Fitting a minibinder to a GDSL family lipolytic protein

The chemical problem at this site was how to cover a greasy patch without stranding the polar groups around it. The target, a G-D-S-L family lipolytic protein from Acholeplasmataceae, presented a mostly helical surface where methionine, valine and isoleucine lay beside charged and amide side chains. Burying hydrocarbon is generally favorable, but a polar group that loses its water needs a new partner.

The target sequence: MKKIVFMGDSITAGFKQLNQYPNVINIGVGGYKTTELIPLVKELRLHQPEVVFLMIGINDFLCNLRYFPHGYTIPFHKTYDALVEMISVNLPRTKVYLTSILPMNGRPEGLLVKENVKTYNKEIEIINKFIKDKSKTYKATYLDLYNVVLKDGLLNEDYTIDGIHLSEQGYEVYLNFLKESTEGLFI

The starting binder, 93 residues long: NKYKKYYKELKKVMKKISKNIDDYSEEFQDDFIDFAAIALYFKIHLQGDDEKDKEEAKKQLKELAKIVSDIVKKHPEFKSYFKEAIKMFKSAN

Computed backbone of the complex, before any changes:
Amino acid sequence: MKKIVFMGDSITAGFKQLNQYPNVINIGVGGYKTTELIPLVKELRLHQPEVVFLMIGINDFLCNLRYFPHGYTIPFHKTYDALVEMISVNLPRTKVYLTSILPMNGRPEGLLVKENVKTYNKEIEIINKFIKDKSKTYKATYLDLYNVVLKDGLLNEDYTIDGIHLSEQGYEVYLNFLKESTEGLFI
Amino acid sequence: NKYKKYYKELKKVMKKISKNIDDYSEEFQDDFIDFAAIALYFKIHLQGDDEKDKEEAKKQLKELAKIVSDIVKKHPEFKSYFKEAIKMFKSAN
């Protein structure tokens, strides 16, 4: 059985269905952005993984939305590229999967109302094209979970508890997607 | 532009060491990961144009010079890998 590590934020940390697999280690941390994952590569290396799954960027995106009118944005493209390069140089024989950022669904009020979220999801699609291009740069495999969980321009309401985080059904879809997309990694 | 050439050299060092990183001592692997992290923070900031990015990039070059000096003292067998980076740090400050 190959040793697998999942790296990311709260969406990764909440993936409790992975606990059924003794060869899978989940090092997701709630609230984390790309820059906070760079030092976590030390922990990643200590596990000596054969396979790494990375999903990160929604907190970078949300931080940018909150601060854009009043300050300089943290450039996700720069920090994501640096993170994947960090993994590549420190774990050169590890198979890397780069998973898309997921779409969001709306909230009752504020920045994340449905009309705004549909627009933000189009921006996330552009970001996911960048992530896919980085998978080619670093000889990783891109996983398009975004389109699997998308419904009518939004994160499928059945797959989310709050418009960002996945429901139990959302994680079941995620796990089934992984089984279909990665041959023999998840028995 | 000048910093872009500096990062190009740091990238060469990282690629050379990366090829066999799993075969090196655990202590060197730890030291290399610290070097790589600061080099990549330098990459992030050299791509920016504002004064904060310039200040961070200067800080990171100073940190890199210190880390490389410590690595070469601790692991003299890797001195040749860092030879050009050391020259670069001297000319920067």

Every structure and outcome here reflects a computer prediction of the interface, and none was measured in a lab. In the starting model, the binder's second helix supplied most of the contacts and its first helix the rest. Each step made one change to the incumbent, meaning the best design up to that point.

In step 1, with histidine in place of Leu40, the binder likely bound far more loosely. Leu40, on the second helix, had rested against the target's Glu85 and Met86, whereas the histidine variant could not be placed on the target with confidence. A rigid, polar ring may have been hard to accommodate so close to the methionine, though there was no reliable structure to show it. The starting design remained the incumbent.

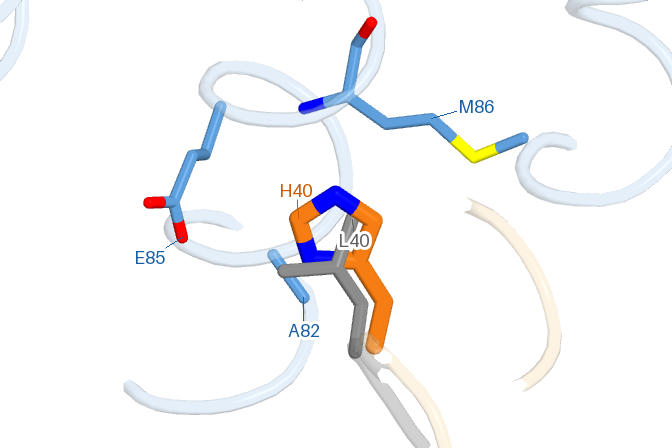
Histidine in place of Leu40, with the old side chain in gray, the new one in orange and the target's Ala82, Glu85 and Met86 in blue. Here and below, any dashes link polar atoms that lie close in one sampled model; some don't hold up in repeat predictions, and the text doesn't count them.

Step 2 gave the binder glutamine in place of Glu26, and the complex was predicted to be about as stable as before. This second-helix glutamate had no consistent contact with the target, and the glutamine only grazed the target's Leu46. Removing a charge so far out on the rim apparently mattered little, and the change was not kept.

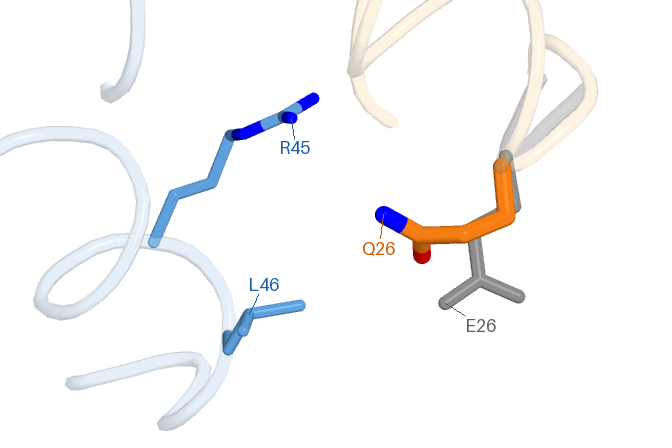
Glutamine in place of Glu26, shown with the target's Arg45 and Leu46.

Compared with the incumbent, the step 3 binder, carrying arginine in place of Gln47, showed essentially no change in predicted affinity. Near the end of the second helix, Gln47 had leaned on the target's Lys78 and hydrogen bonded to it through its own backbone. Arginine kept the packing without the bond. Either long side chain seemed able to lie along the lysine, and the glutamine stayed.

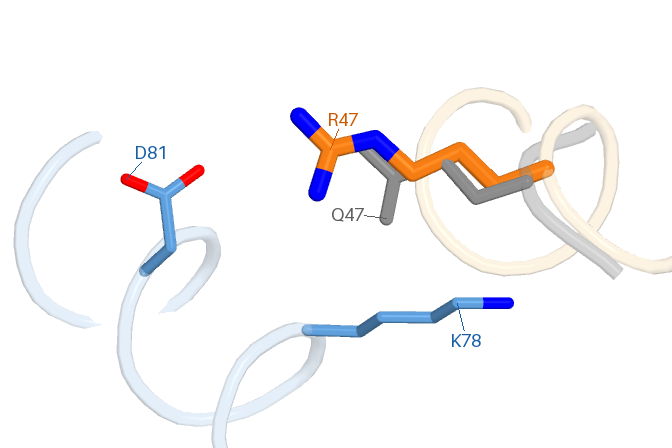
Arginine in place of Gln47, shown with the target's Lys78 and Asp81.

With tyrosine installed in place of Gln29 at step 4, the design was predicted to be a far inferior binder. Gln29, on the second helix, had only brushed the target's Arg45, yet the variant had no dependable binding arrangement. Losing so light a contact did not explain the result. Perhaps the aromatic ring needed more room than this edge offered. The change was dropped.

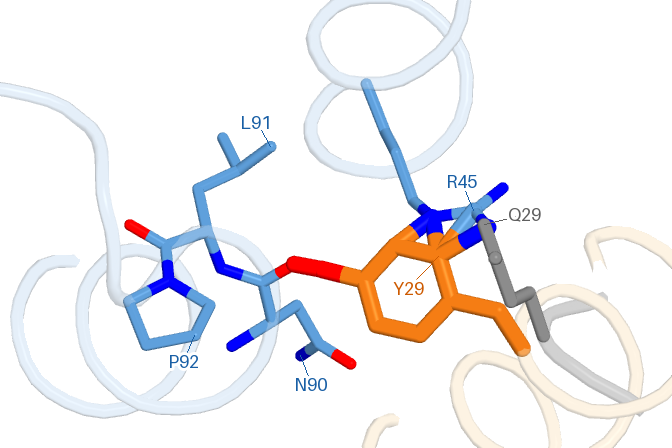
Tyrosine in place of Gln29, shown with the target's Arg45, Asn90, Leu91 and Pro92.

In step 5, isoleucine in place of Ser18 probably left the binder holding the target far less tightly. Ser18, on the first helix, had sat against the target's Val89 and hydrogen bonded to its backbone. With isoleucine, the modelled complex became uncertain. A likely reason was that the larger, branched side chain crowded a backbone group to which it could offer no hydrogen bond. Serine was retained.

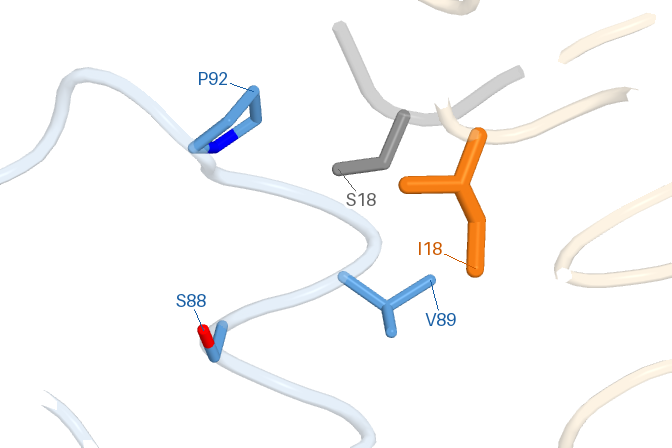
Isoleucine in place of Ser18, shown with the target's Ser88, Val89 and Pro92.

After step 6 put tryptophan in place of Ile44, the binder was expected to bind much more loosely. The isoleucine, late in the second helix, had nestled among the target's Lys78, Thr79 and Ala82. No trustworthy placement emerged for the variant. Both residues are hydrophobic, so the size and flat shape of the indole were the likelier trouble, and the incumbent stood.

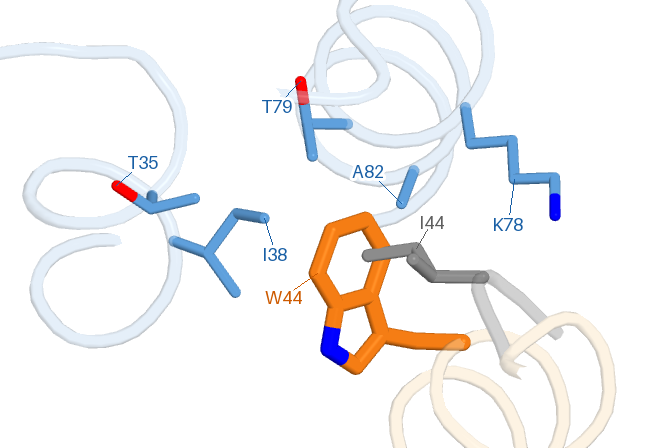
Tryptophan in place of Ile44, shown with the target's Thr35, Ile38, Lys78, Thr79 and Ala82.

Step 7 introduced leucine in place of Tyr41, and the complex was computed to be far less stable. From the second helix, Tyr41 had covered the target's Ile38 and reached the backbone of its Thr35 with a hydrogen bond. The leucine variant did not settle convincingly on the target. Leucine lacks the ring, the reach and the hydroxyl, and this step could not say which loss mattered. Tyrosine stayed.

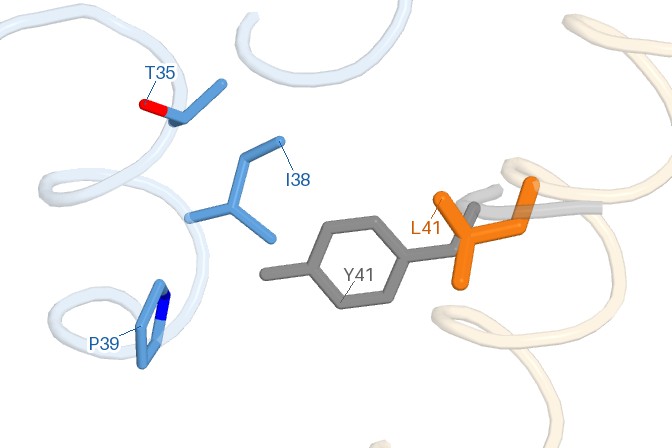
Leucine in place of Tyr41, shown with the target's Thr35, Ile38 and Pro39.

Set against the incumbent, the step 8 binder, with glutamate in place of Asp30, showed about the same predicted affinity. Asp30, on the second helix, had formed a salt bridge with the target's Arg45, while the longer glutamate found no lasting partner. The binder's Phe32 and Ile33 also came away from target Asn90, and its Tyr41 lost the hydrogen bond to target Thr35. The contacts did not explain why this cost so little, although exposed polar interactions often gain little over those with water. The change was not carried forward.

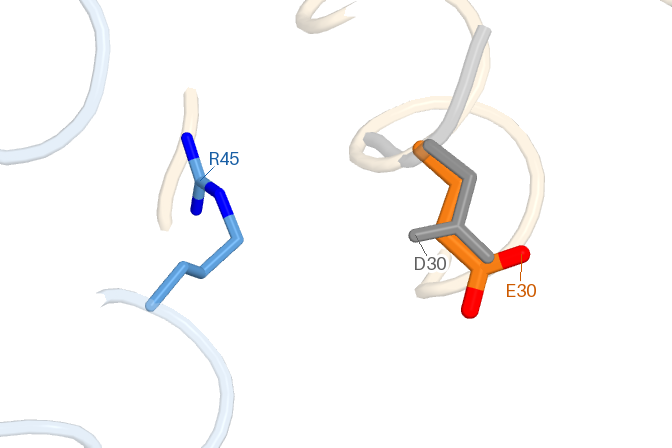
Glutamate in place of Asp30, shown with the target's Arg45.

With alanine in place of Leu40 at step 9, the design was predicted to be a far superior binder. Where leucine had pressed on the target's Glu85 and Met86, alanine only skimmed its Ile38, Ala82 and Met86. The gains appeared elsewhere: binder Lys11 formed a salt bridge with target Glu85, binder Met14 met target Val89, and binder Lys43 settled against target Ala82. The bond from binder Tyr41 to the target's Thr35 backbone was lost.

My reading is that leucine had propped the surfaces apart, and that a small, helix-friendly residue let its neighbors close in. That would also fit the result with histidine, which kept the bulk and added polarity. The Ala40 design became the incumbent.

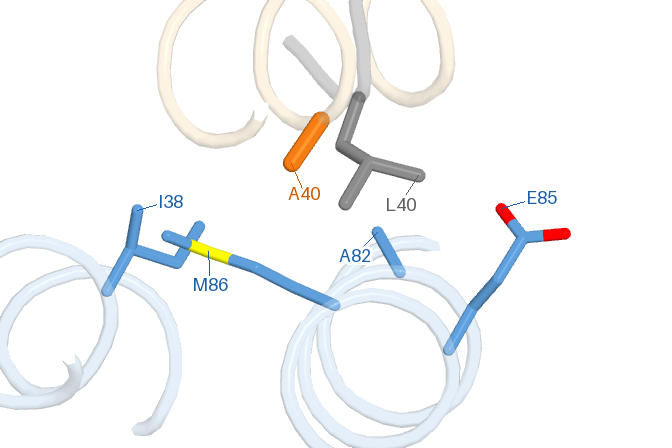
Alanine in place of Leu40, shown with the target's Ile38, Ala82, Glu85 and Met86.

At step 10, tyrosine in place of Asp53 probably left the binder attached about as tightly as the new incumbent. Asp53, on the third helix, had made glancing contact with the target's Tyr72, and the new ring lay against the target's Ile74. This extra packing on a peripheral loop was perhaps too exposed to count, and the change was set aside.

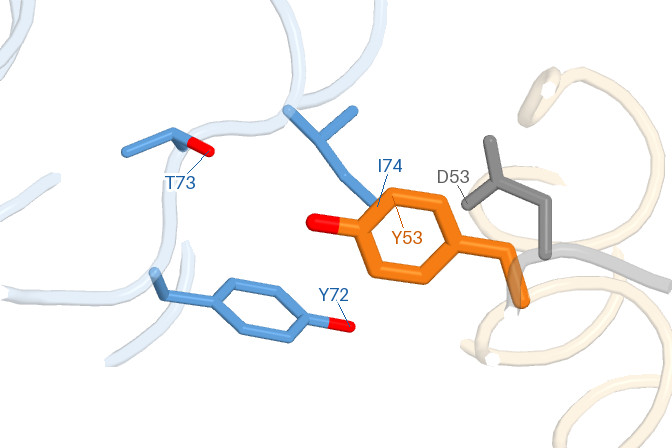
Tyrosine in place of Asp53, shown with the target's Tyr72, Thr73 and Ile74.

After step 11 put tryptophan in place of Ile44, this time alongside Ala40, the binder likely bound far more loosely. In the incumbent, Ile44 touched the target's Thr79 and Ala82. Tryptophan kept those and spread onto the target's Thr35, Ile38 and Lys78. Further along the helix, binder Phe32 gained target Val89 while binder Ile33 lost target Val41. Such distant shifts suggested that the ring made room for itself by displacing the helix, so its wider contacts need not have meant a better fit. Isoleucine was kept.

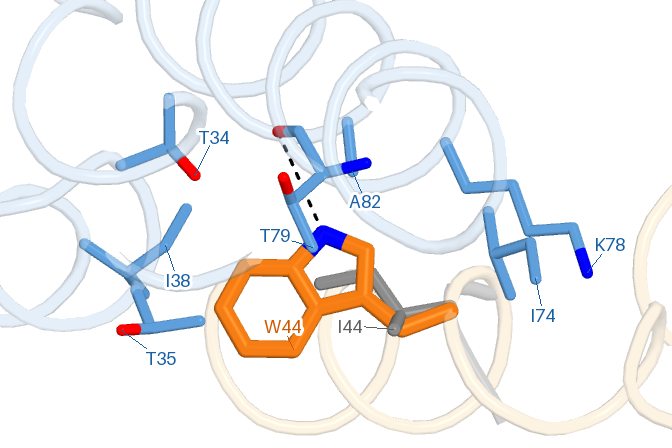
Tryptophan in place of Ile44, shown with target residues including Thr35, Ile38, Ile74, Lys78, Thr79 and Ala82.

Step 12 gave the binder leucine in place of Ala37, and the modelled complex was less stable. Ala37, in the middle of the second helix, had faced the target's Met86, and leucine reached its Ile38 and Pro39 as well. However, binder Lys43 lifted off target Ala82, and binder Phe32 traded target Asn90 for Val89. The added bulk plausibly acted as a wedge, and the change was discarded.

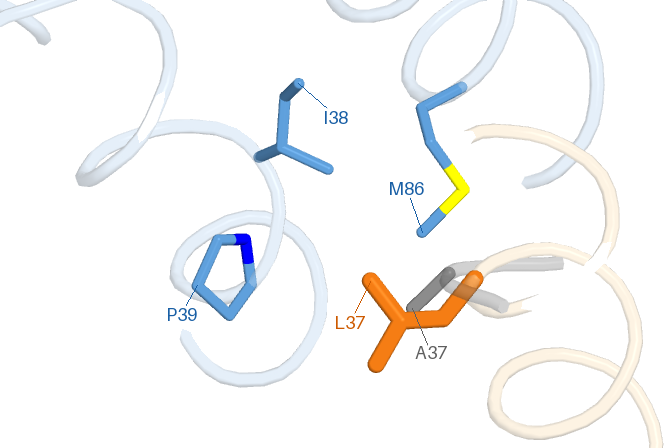
Leucine in place of Ala37, shown with the target's Ile38, Pro39 and Met86.

Relative to the incumbent, the step 13 binder, carrying threonine in place of Ile33, showed a gain in predicted affinity. This second-helix isoleucine had lain among the target's Val41, Lys42, Arg45 and Asn90, mostly polar company for a hydrocarbon. Threonine still packed against Lys42 and Asn90, and it added hydrogen bonds to Arg45 and Asn90. The binder's Phe32 also picked up target Val89. Threonine is branched like isoleucine, so it presumably kept a useful shape while giving the covered polar groups a partner. The design with Thr33 and Ala40 became the incumbent.

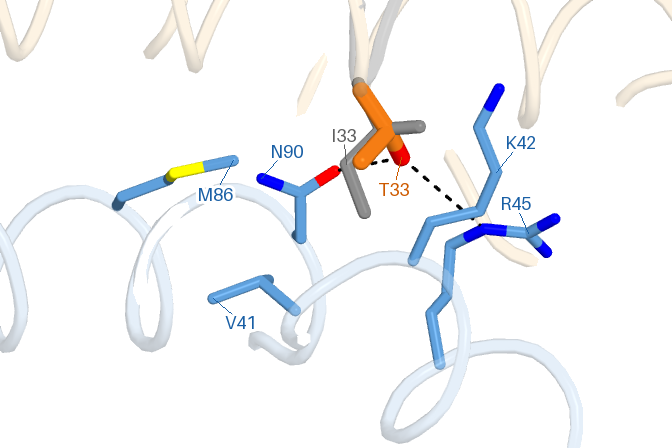
Threonine in place of Ile33, shown with the target's Val41, Lys42, Arg45, Met86 and Asn90.

With serine in place of Thr33 at step 14, the design was expected to be an inferior binder. Serine preserved the hydrogen bonds to the target's Arg45 and Asn90 and the contact with its Lys42, but neither it nor binder Phe32 packed against Asn90 any longer. New contacts from the binder's Asp30, Ala40 and Tyr41, to the target's Lys42, Ile38 and Thr35 backbone respectively, did not compensate. Taken with isoleucine, this suggested that the position needed threonine's methyl as well as its hydroxyl. Thr33 stayed.

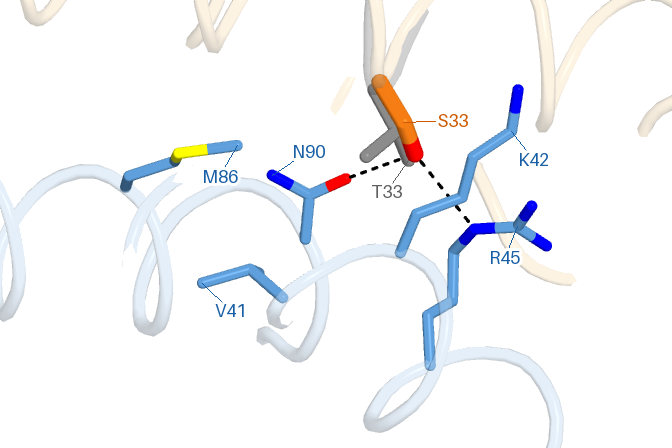
Serine in place of Thr33, shown with the target's Val41, Lys42, Arg45, Met86 and Asn90.

In step 15, threonine in place of Ala36 probably left the binder gripping the target more tightly. One helical turn beyond the binder's Thr33, Ala36 had rested on the target's Met86. Threonine instead lay against the target's Val89 and hydrogen bonded to its Asn90. A small side chain with both a methyl and a hydroxyl seemed well matched to this boundary between greasy and polar surface. The change joined Thr33 and Ala40 in the incumbent.

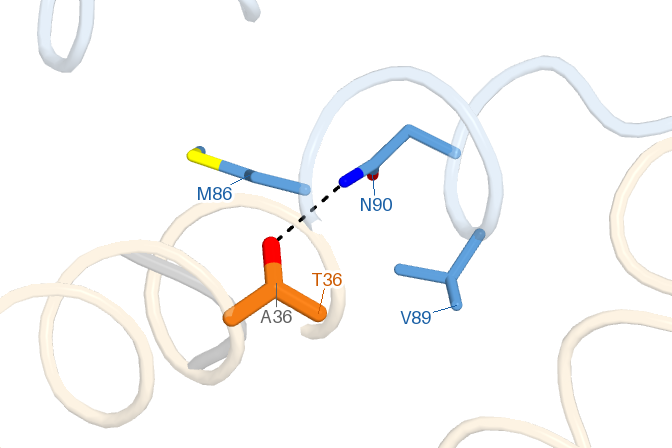
Threonine in place of Ala36, shown with the target's Met86, Val89 and Asn90.

Step 16 introduced serine in place of Ala37, and the complex was predicted to be about as stable as before. Both residues sat against the target's Met86, and the hydroxyl found no hydrogen bond across the interface. Together with the leucine result, this implied that smallness mattered more here than hydrophobicity. Alanine was retained.

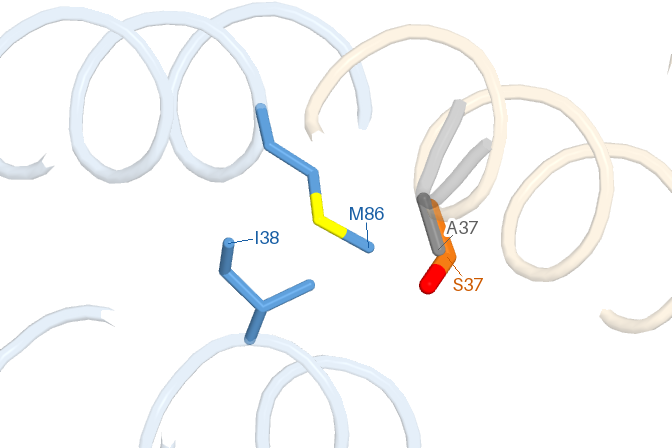
Serine in place of Ala37, shown with the target's Ile38 and Met86.

The best design overall therefore carried threonine in place of Ile33, threonine in place of Ala36 and alanine in place of Leu40. It was predicted to bind far better than the starting design, and its interface was modelled with confidence.

Its sequence: NKYKKYYKELKKVMKKISKNIDDYSEEFQDDFTDFTAIAAYFKIHLQGDDEKDKEEAKKQLKELAKIVSDIVKKHPEFKSYFKEAIKMFKSAN

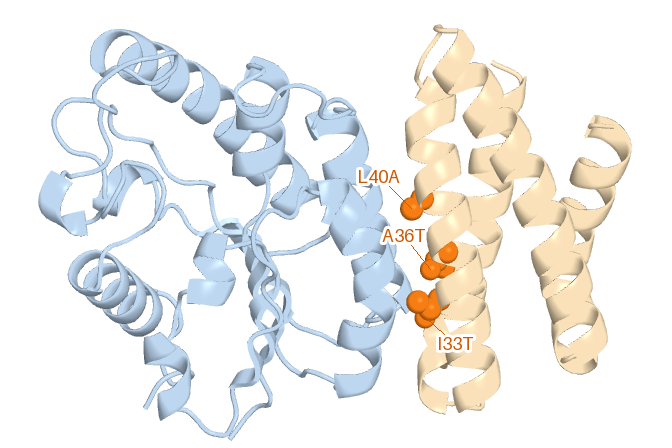
The whole final complex, with the target in pale blue, the binder in pale orange and the side chains that differ from the start as orange spheres.

For this target, the predictions favored a second helix with small residues at its center: alanine at binder position 40, alanine or serine at 37 over the target's Met86, and threonines at 33 and 36 to combine packing with hydrogen bonds around the target's Asn90. Beside these, they preferred the binder's aromatic Tyr41 on target Ile38, its compact, aliphatic Ile44 against target Thr79 and Ala82, and its small, polar Ser18 at the backbone of target Val89.

Around that core, the binder's Met14 and Phe32 covered target Val89, and its Ile21 met target Pro92. Salt bridges joined the binder's Asp22, Asp30 and Asp34 to the target's Arg93, Arg45 and Lys42, and the binder's Lys11 and Lys43 to the target's acidic patch at Asp81 and Glu85, though most of these were never tested directly. The changes tried at binder positions 26, 30, 47 and 53 made little difference. What the predictions chiefly disfavored was bulk where the surfaces seemed to run close, at binder positions 18, 29, 37, 40 and 44, even when the larger side chain touched more of the target.